Interviewer: What is the target, and where is its binding site?

Designer: It is a cyanobacterial antibiotic biosynthesis monooxygenase, or possibly one domain of it. The site spans beta strands and the helices and loops beside them. Every structure and binding outcome we discuss is computed, and none is measured.

Interviewer: The target sequence is: MTEFMDFLRHKYAYVAIGEFKPGKFEEAKQLYAKAVSTYTQGFKGAYLLQQPNTDKGIAVIFWDDIDAMESNHSEAYAAILNEISHLFAKPPMTGFYDVCTEFPAPESVGVE

The starting binder, a nanobody, is: AVQLQASGGGFVQPGGSLRLSCAASGFDLSRIRMGWFRQAPGKEREFVSYIIWQVGFTYYEDSVKGRFTISRDNSKNTVYLQMNSLRAEDTATYYCAAGDGPGLTIDFGPGAYWGQGTQVTVSS

This is the structural model for those sequences.
Amino acid sequence: MTEFMDFLRHKYAYVAIGEFKPGKFEEAKQLYAKAVSTYTQGFKGAYLLQQPNTDKGIAVIFWDDIDAMESNHSEAYAAILNEISHLFAKPPMTGFYDVCTEFPAPESVGVE
Amino acid sequence: AVQLQASGGGFVQPGGSLRLSCAASGFDLSRIRMGWFRQAPGKEREFVSYIIWQVGFTYYEDSVKGRFTISRDNSKNTVYLQMNSLRAEDTATYYCAAGDGPGLTIDFGPGAYWGQGTQVTVSS
């Protein structure tokens, strides 16, 4: 019996909700992708959502634990985050969340 | 007991530099956001900079970008604010703060810990 049911794929999420300076969302998206590409240990996936036709977005990054986030720091990563920070119109709202429950789509659960 | 001690303030001429320190004790800082705020006489306390150590994200108020740098030394449980190219308008009492405040906010919430302020005076 495969143990797909009730198995959490990740335990923590970092969430940032922000607004970029006018016309800067595309640049921010590219830098976000670069930053995420540096992750290795404990990284469990990421999303960047955009409110259509605006410079507003939501970033969600999933991790096995909080300590994994710290282990992914590097000089390259820090430089990329510094570039992203200059693109915000105002400080992003941020927070850490526990992942309490996960509901994968049925087609994704059936894969061996 | 949790203690935050801000230090490193002083008098400096315009264009000069200072480094503020905020030493923390009695706390596991691995999961805590830390930041700097300042208050000039007759004004409300305003945000200066914060660091989200777990993510490695730093953020700065527009007026200090490029001049101030926030950093953290985990081995000493200390957060720093390197202030370069100081201007008269940077004159204020500087406070450090730590906390894991509610939700998606940049503030540190009602459970936040605040250090004693340190005075920075920029005058010719």

We compare each binder mutant with the parent sequence, meaning the best design so far. Pick the word for I52K's predicted binding: stronger or weaker?

Designer: Weaker. A hydrophobic side chain in the CDR2 loop becomes charged, which may be costly to bury. Neither version has a reliable pose, so contacts cannot confirm that.

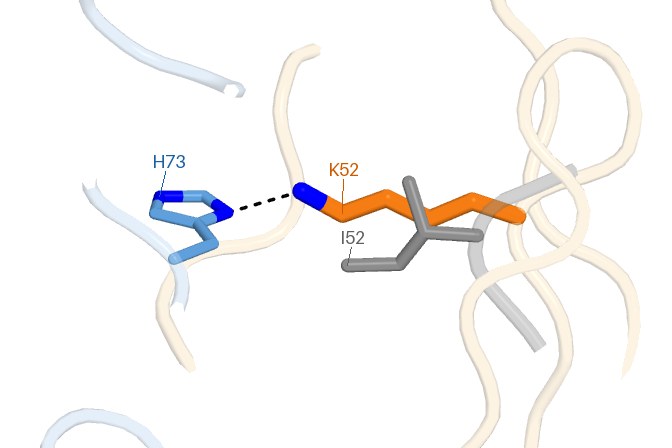
I52K near target H73, with the old binder overlaid on the new pose, the old side chain gray, the new one orange and target residues blue. These views use one predicted model apiece and draw its polar contacts as dashes; the text counts only contacts that most of the models share.

Interviewer: Describe the change in predicted affinity with F57S.

Designer: It falls. Serine removes an aromatic ring from CDR2, perhaps sacrificing packing surface, although the binder's placement is uncertain.

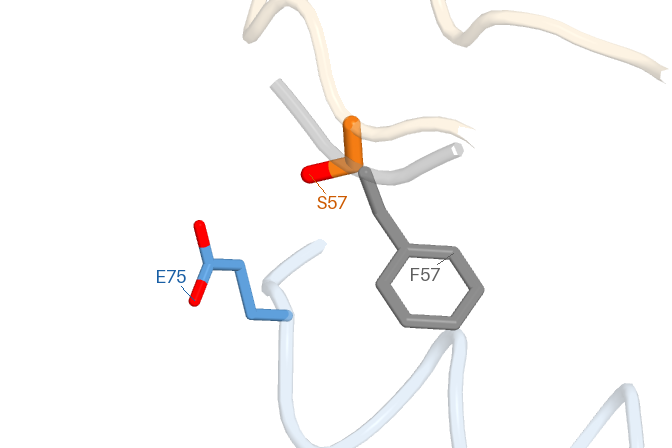
Overlay of F57S near target E75.

Interviewer: How does Y59N compare with the parent sequence?

Designer: Its predicted affinity falls short. Asparagine keeps this CDR2 position polar but lacks tyrosine's broad ring. The pose is too doubtful to identify a lost partner.

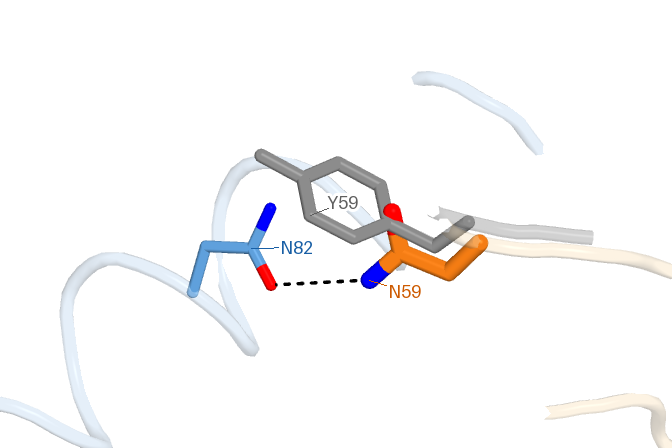
Overlay of Y59N near target N82.

Interviewer: Which direction does modelled affinity move with Y59T?

Designer: Downward, again without a dependable pose. Two smaller polar replacements now fare worse, suggesting that size or aromatic character matters here.

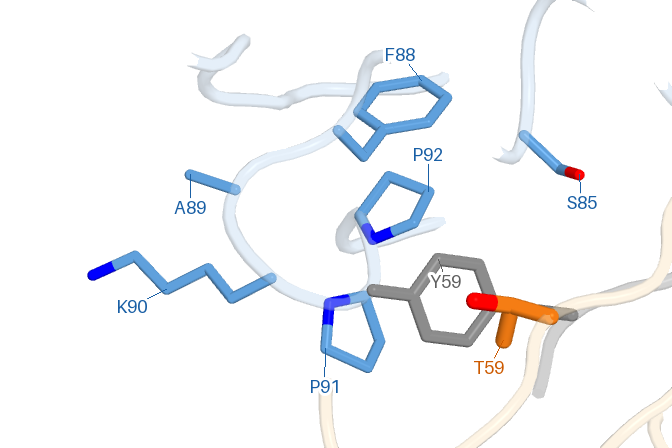
Y59T beside target F88, K90, P91 and P92.

Interviewer: Say we introduce V55A/F57V. Gain, loss or no real change?

Designer: A predicted loss. Both CDR2 side chains stay hydrophobic but shrink. Reduced packing is plausible, but the placement is unresolved and neither mutation is isolated.

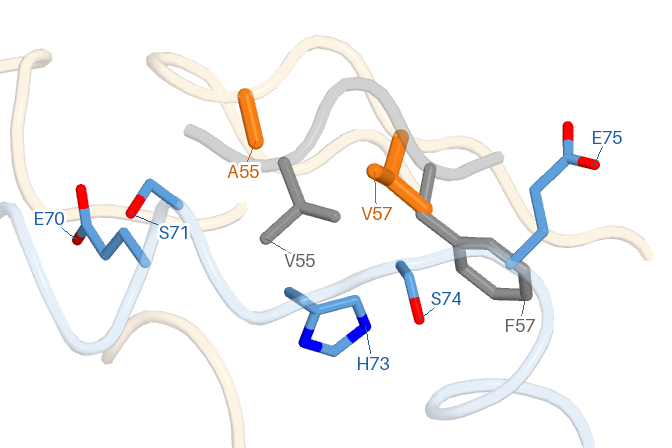
Overlay of V55A/F57V near target E70, H73 and E75.

Interviewer: True or false: Q54E/V55Y/Y59M is predicted to bind less tightly than the parent sequence.

Designer: True. CDR2 gains a negative charge at 54 and a ring at 55, while losing the ring at 59. There are no trustworthy contacts to explain the result.

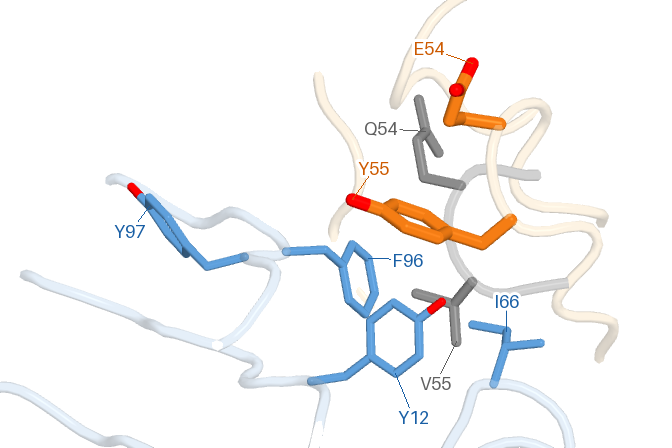
Overlay of Q54E/V55Y near target Y12, I66 and F96.

Interviewer: Stronger or weaker for S30R/F57G/Y59F?

Designer: Weaker, by prediction. CDR1 gains a positive charge, while CDR2 loses a whole side chain and a hydroxyl. The pose is unsettled, though removing binder F57 again accompanies a decline.

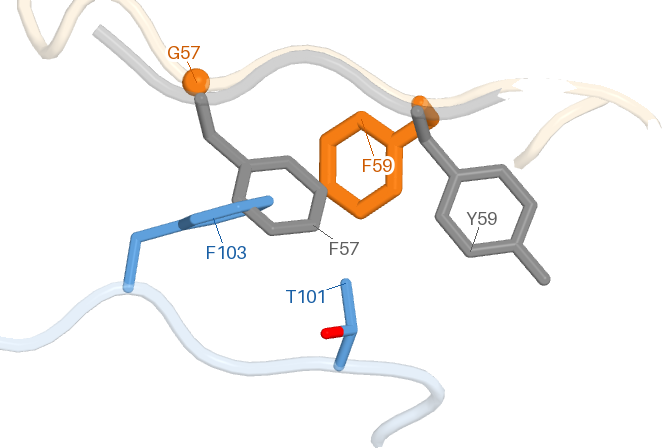
Overlay of F57G/Y59F near target T101 and F103.

Interviewer: What happens to predicted affinity with Y50W/F57E?

Designer: It drops. CDR2 takes a larger ring at 50 and an acid at 57. Crowding or a buried charge could be responsible, but the geometry is too uncertain to say.

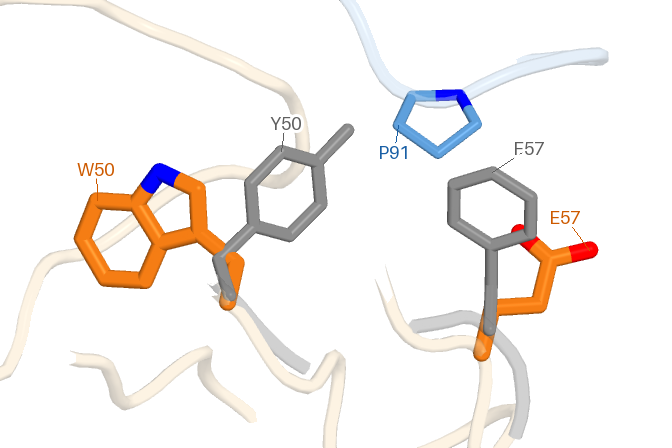
Overlay of Y50W/F57E near target P91.

Interviewer: How does Q54H/F57L/G103S measure up?

Designer: It trails the parent sequence in predicted affinity, with no secure pose. Leucine preserves hydrophobicity at 57, but the histidine in CDR2 and serine in CDR3 prevent judging it alone. The starting sequence remains the parent.

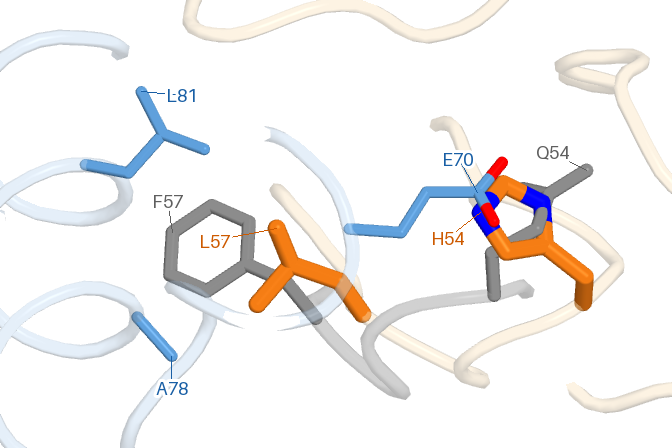
Overlay of Q54H/F57L near target E70, A78 and L81.

Interviewer: Which way does P102S move predicted affinity?

Designer: Upward, and this mutant becomes the parent sequence. The binder now has a credible pose, with S102 in CDR3 just brushing target F96. So light a contact suggests a backbone effect: replacing proline frees the loop's geometry and restores an amide hydrogen, which could help it lie along a target strand.

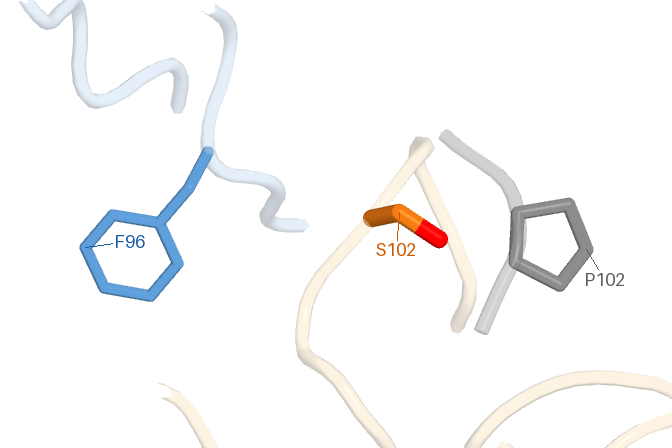
Overlay of P102S near target F96.

Interviewer: Suppose we add Q54Y/V55E/I106W. Gain, loss or no real change?

Designer: A large predicted loss, and the pose becomes unreliable. In the parent, binder Q54 rests against target M69, binder V55 against target Y14 and F96, and binder I106 against target M93. Glutamate probably suits valine's aromatic surroundings poorly, and either new ring could crowd a methionine.

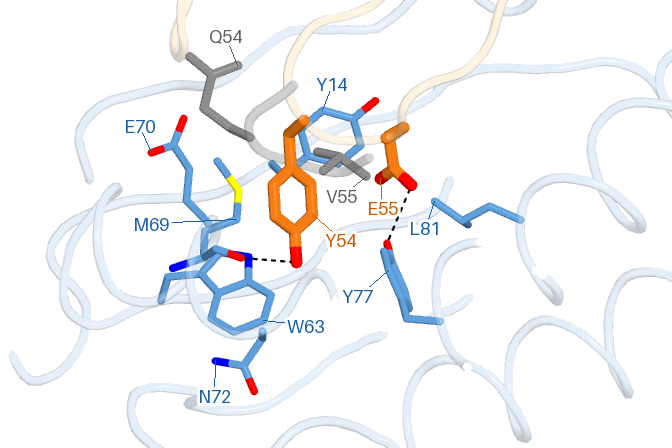
Q54Y/V55E among target Y14, M69, E70 and Y77.

Interviewer: True or false: R33S/Y59F/G101F binds less tightly in the predictions.

Designer: True, by a wide margin, and its placement is uncertain. In the parent, binder R33 hydrogen bonds to target T94, binder Y59 lies on the target's K90 to P92 loop, and binder G101 shares a backbone hydrogen bond with target F96. Serine may lack arginine's reach, or a ring replacing glycine may distort CDR3, but these effects cannot be separated from the lost hydroxyl.

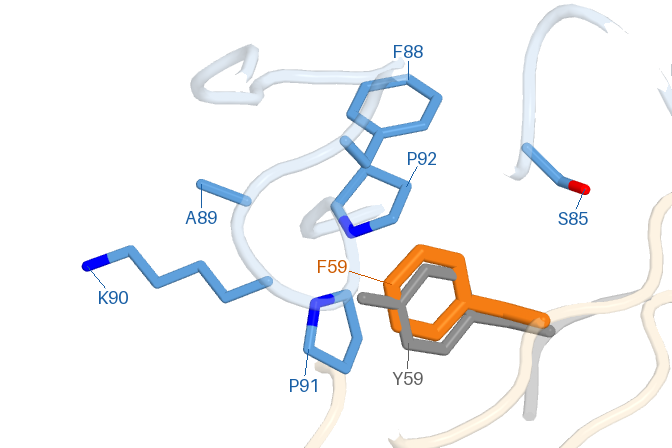
Y59F beside target F88, K90, P91 and P92.

Interviewer: Choose a word for Y59W/I106S: stronger or weaker?

Designer: Stronger, as modelled, so both mutations carry forward. Binder W59 keeps target K90 and P91 and trades P92 for F88. Binder S106 retains target M93 and adds P91. Tryptophan's broad face may suit this largely nonpolar loop, though neither mutation earns sole credit. Elsewhere, binder F57 gains target L81, while binder I52 loses target Y14.

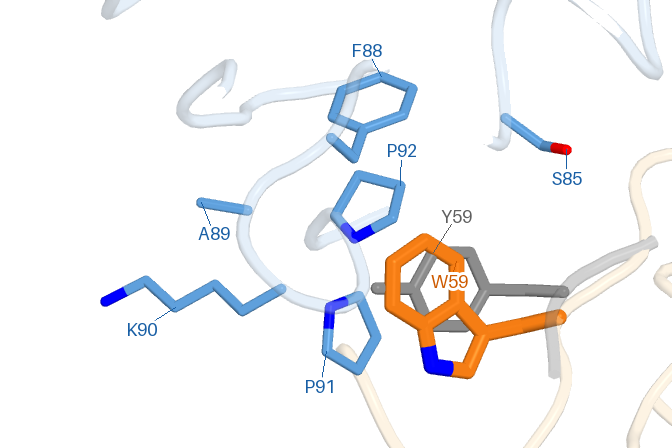
Y59W beside target F88, K90, P91 and P92.

Interviewer: Describe the effect of Y50L/F57M.

Designer: Predicted affinity falls sharply. Binder Y50 only grazes target P91 and P92, and leucine makes no consistent contact. Binder F57 spans target L81, S85, F88 and P92, whereas methionine keeps only the first two. The ring seems to bridge helix and loop, although Y50 might also support the binder's own shape.

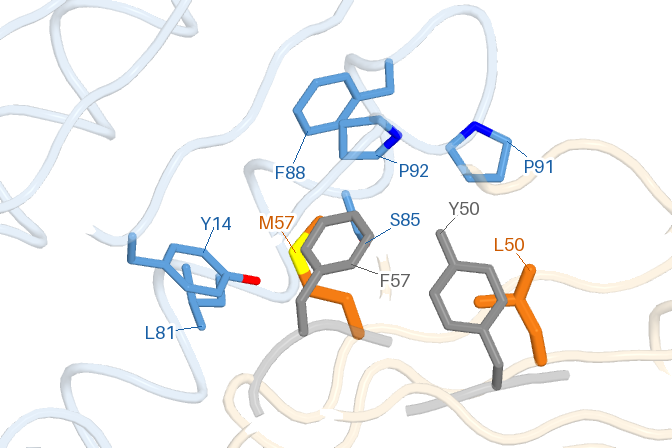
Y50L/F57M near target L81, S85, F88 and P92.

Interviewer: How does Q54G/W59Y/G101L compare with the parent sequence?

Designer: It matches it closely in predicted affinity, and the parent stays. Glycine at 54 gives up packing against target I66, E70 and F96 but keeps the backbone hydrogen bond to target H73. Tyrosine at 59 exchanges target F88 for P92. Binder L101 lies against target T94 and F96 and forms a backbone bond with F96, which the glycine only skims. Gains and losses may cancel.

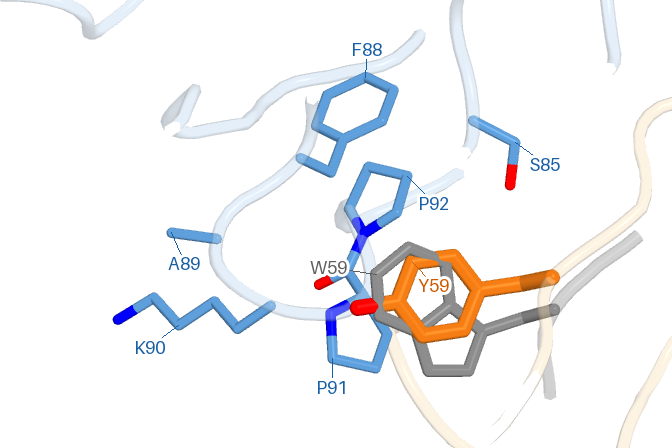
W59Y beside target F88, K90, P91 and P92.

Interviewer: Where does computed affinity go with W59Y/T105G?

Designer: Steeply downward. Tyrosine again exchanges target F88 for P92. In CDR3, binder T105 shares a backbone hydrogen bond with target T94, while glycine merely skirts target P91 to M93. Since the previous mutant tolerates W59Y, suspicion falls on T105G, though compensation there is possible.

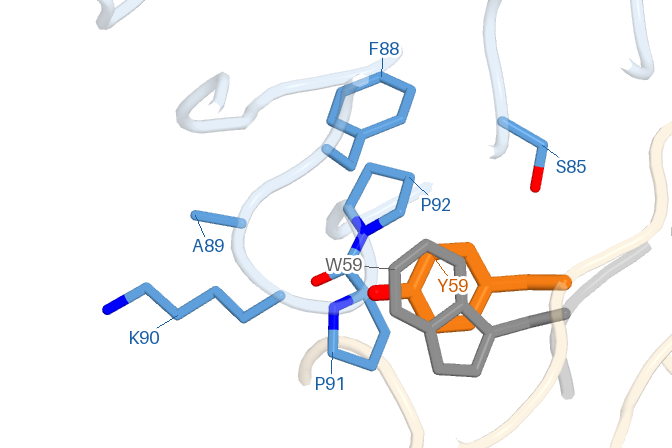
W59Y with target S85, F88, P91 and P92.

Interviewer: Say we put in I52R/V55F/S106L. Gain, loss or neither?

Designer: A heavy predicted loss, leaving no convincing pose. In the parent, binder I52 and V55 both press on target F96, and binder S106 meets target P91 and M93. All three side chains grow, and one gains a charge, so crowding or charge burial is plausible.

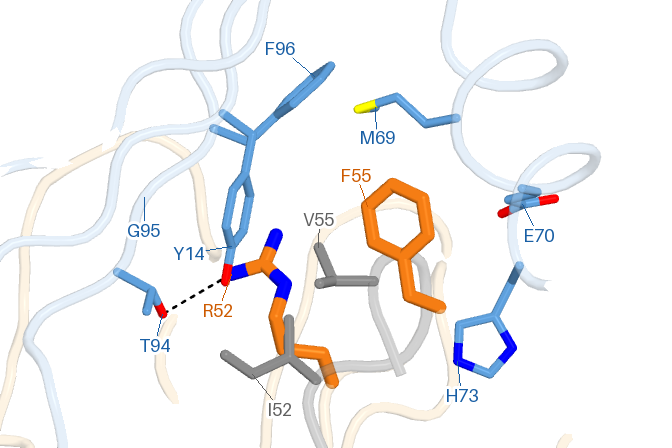
I52R/V55F among target Y14, H73, T94 and F96.

Interviewer: True or false: S30I/R31Y/G103T is expected to bind less tightly.

Designer: False. It is predicted to bind more tightly and becomes the parent sequence. In CDR1, binder R31 contacts target Y12 and F96 and forms a salt bridge with target D98. Tyrosine keeps F96, gives up the others and reaches target I66 and M69. Binder I30 meets target I66, as serine does, but with a nonpolar surface. In CDR3, binder T103 touches target T94 and G95 as lightly as glycine. Covering the hydrophobic patch may outweigh the salt bridge, though no mutation is isolated.

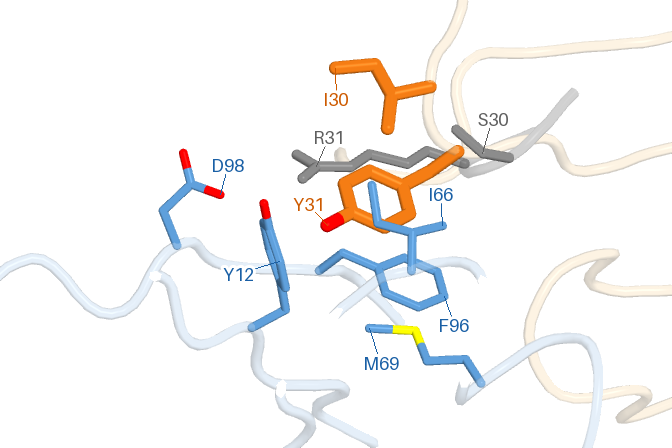
S30I/R31Y near target Y12, I66, M69, F96 and D98.

Interviewer: Stronger or weaker for T105G alone?

Designer: Much weaker in the prediction, so threonine stays. The backbone bond to target T94 disappears again, leaving glancing contacts with target P91 and P92, and binder Y31 loses target I66 and F96. Glycine can form the same backbone bond, so threonine's branched side chain probably helps hold the loop in shape.

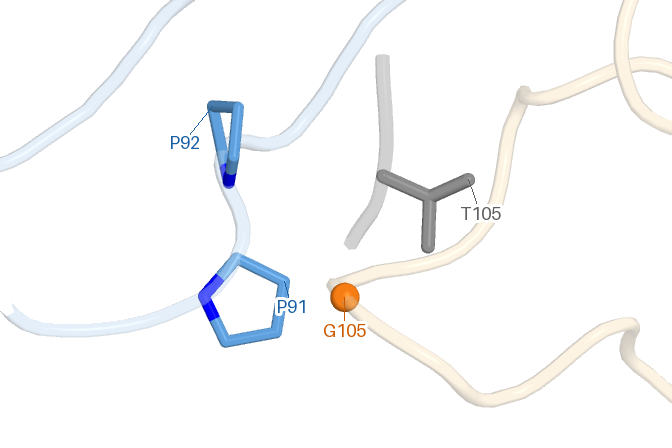
Overlay of T105G near target P91 and P92.

Interviewer: Which design ranks best overall?

Designer: The one carrying S30I/R31Y/Y59W/P102S/G103T/I106S. It ranks far above the start, with a confidently predicted interface.

Its sequence is: AVQLQASGGGFVQPGGSLRLSCAASGFDLIYIRMGWFRQAPGKEREFVSYIIWQVGFTWYEDSVKGRFTISRDNSKNTVYLQMNSLRAEDTATYYCAAGDGSTLTSDFGPGAYWGQGTQVTVSS

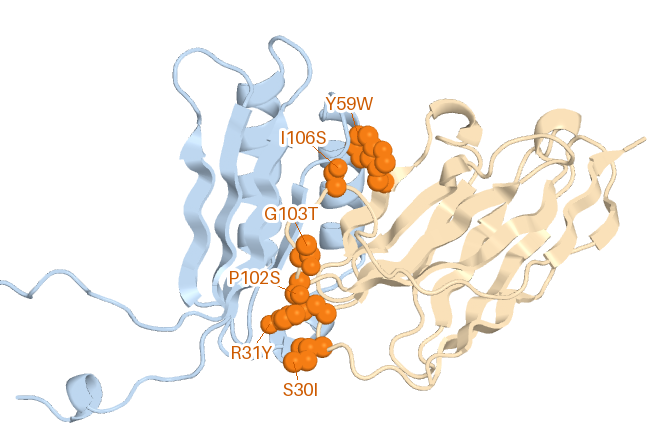
The final complex, with the target pale blue, the binder pale orange and side chains that differ from the start as orange spheres.

Interviewer: What does this target want from a binder?

Designer: The predictions favor hydrophobic coverage alongside backbone pairing. In CDR1, nonpolar I30 and aromatic Y31 together cover the target's I66, M69 and F96, while the binder's long, polar R33 hydrogen bonds to target T94.

In CDR2, they favor compact hydrophobic residues at 52 and 55 against target F96, and aromatic rings at 57 and 59 against target F88 and the nearby prolines. Binder Q54 adds hydrogen bonds to target E70 and H73, though its side chain is dispensable in one combination.

In CDR3, they favor serine over proline at 102 and threonine over glycine at 105, where the backbone pairs with target F96 and T94 respectively. The binder's hydrophobic L104 and small S106 both meet target M93.

The clearest things to avoid, judging from single mutations, are lysine at binder position 52, small polar residues at 57 or 59, proline at 102 and glycine at 105. Charge or extra bulk at 55 also looks unfavorable, but that evidence comes only from combined mutations.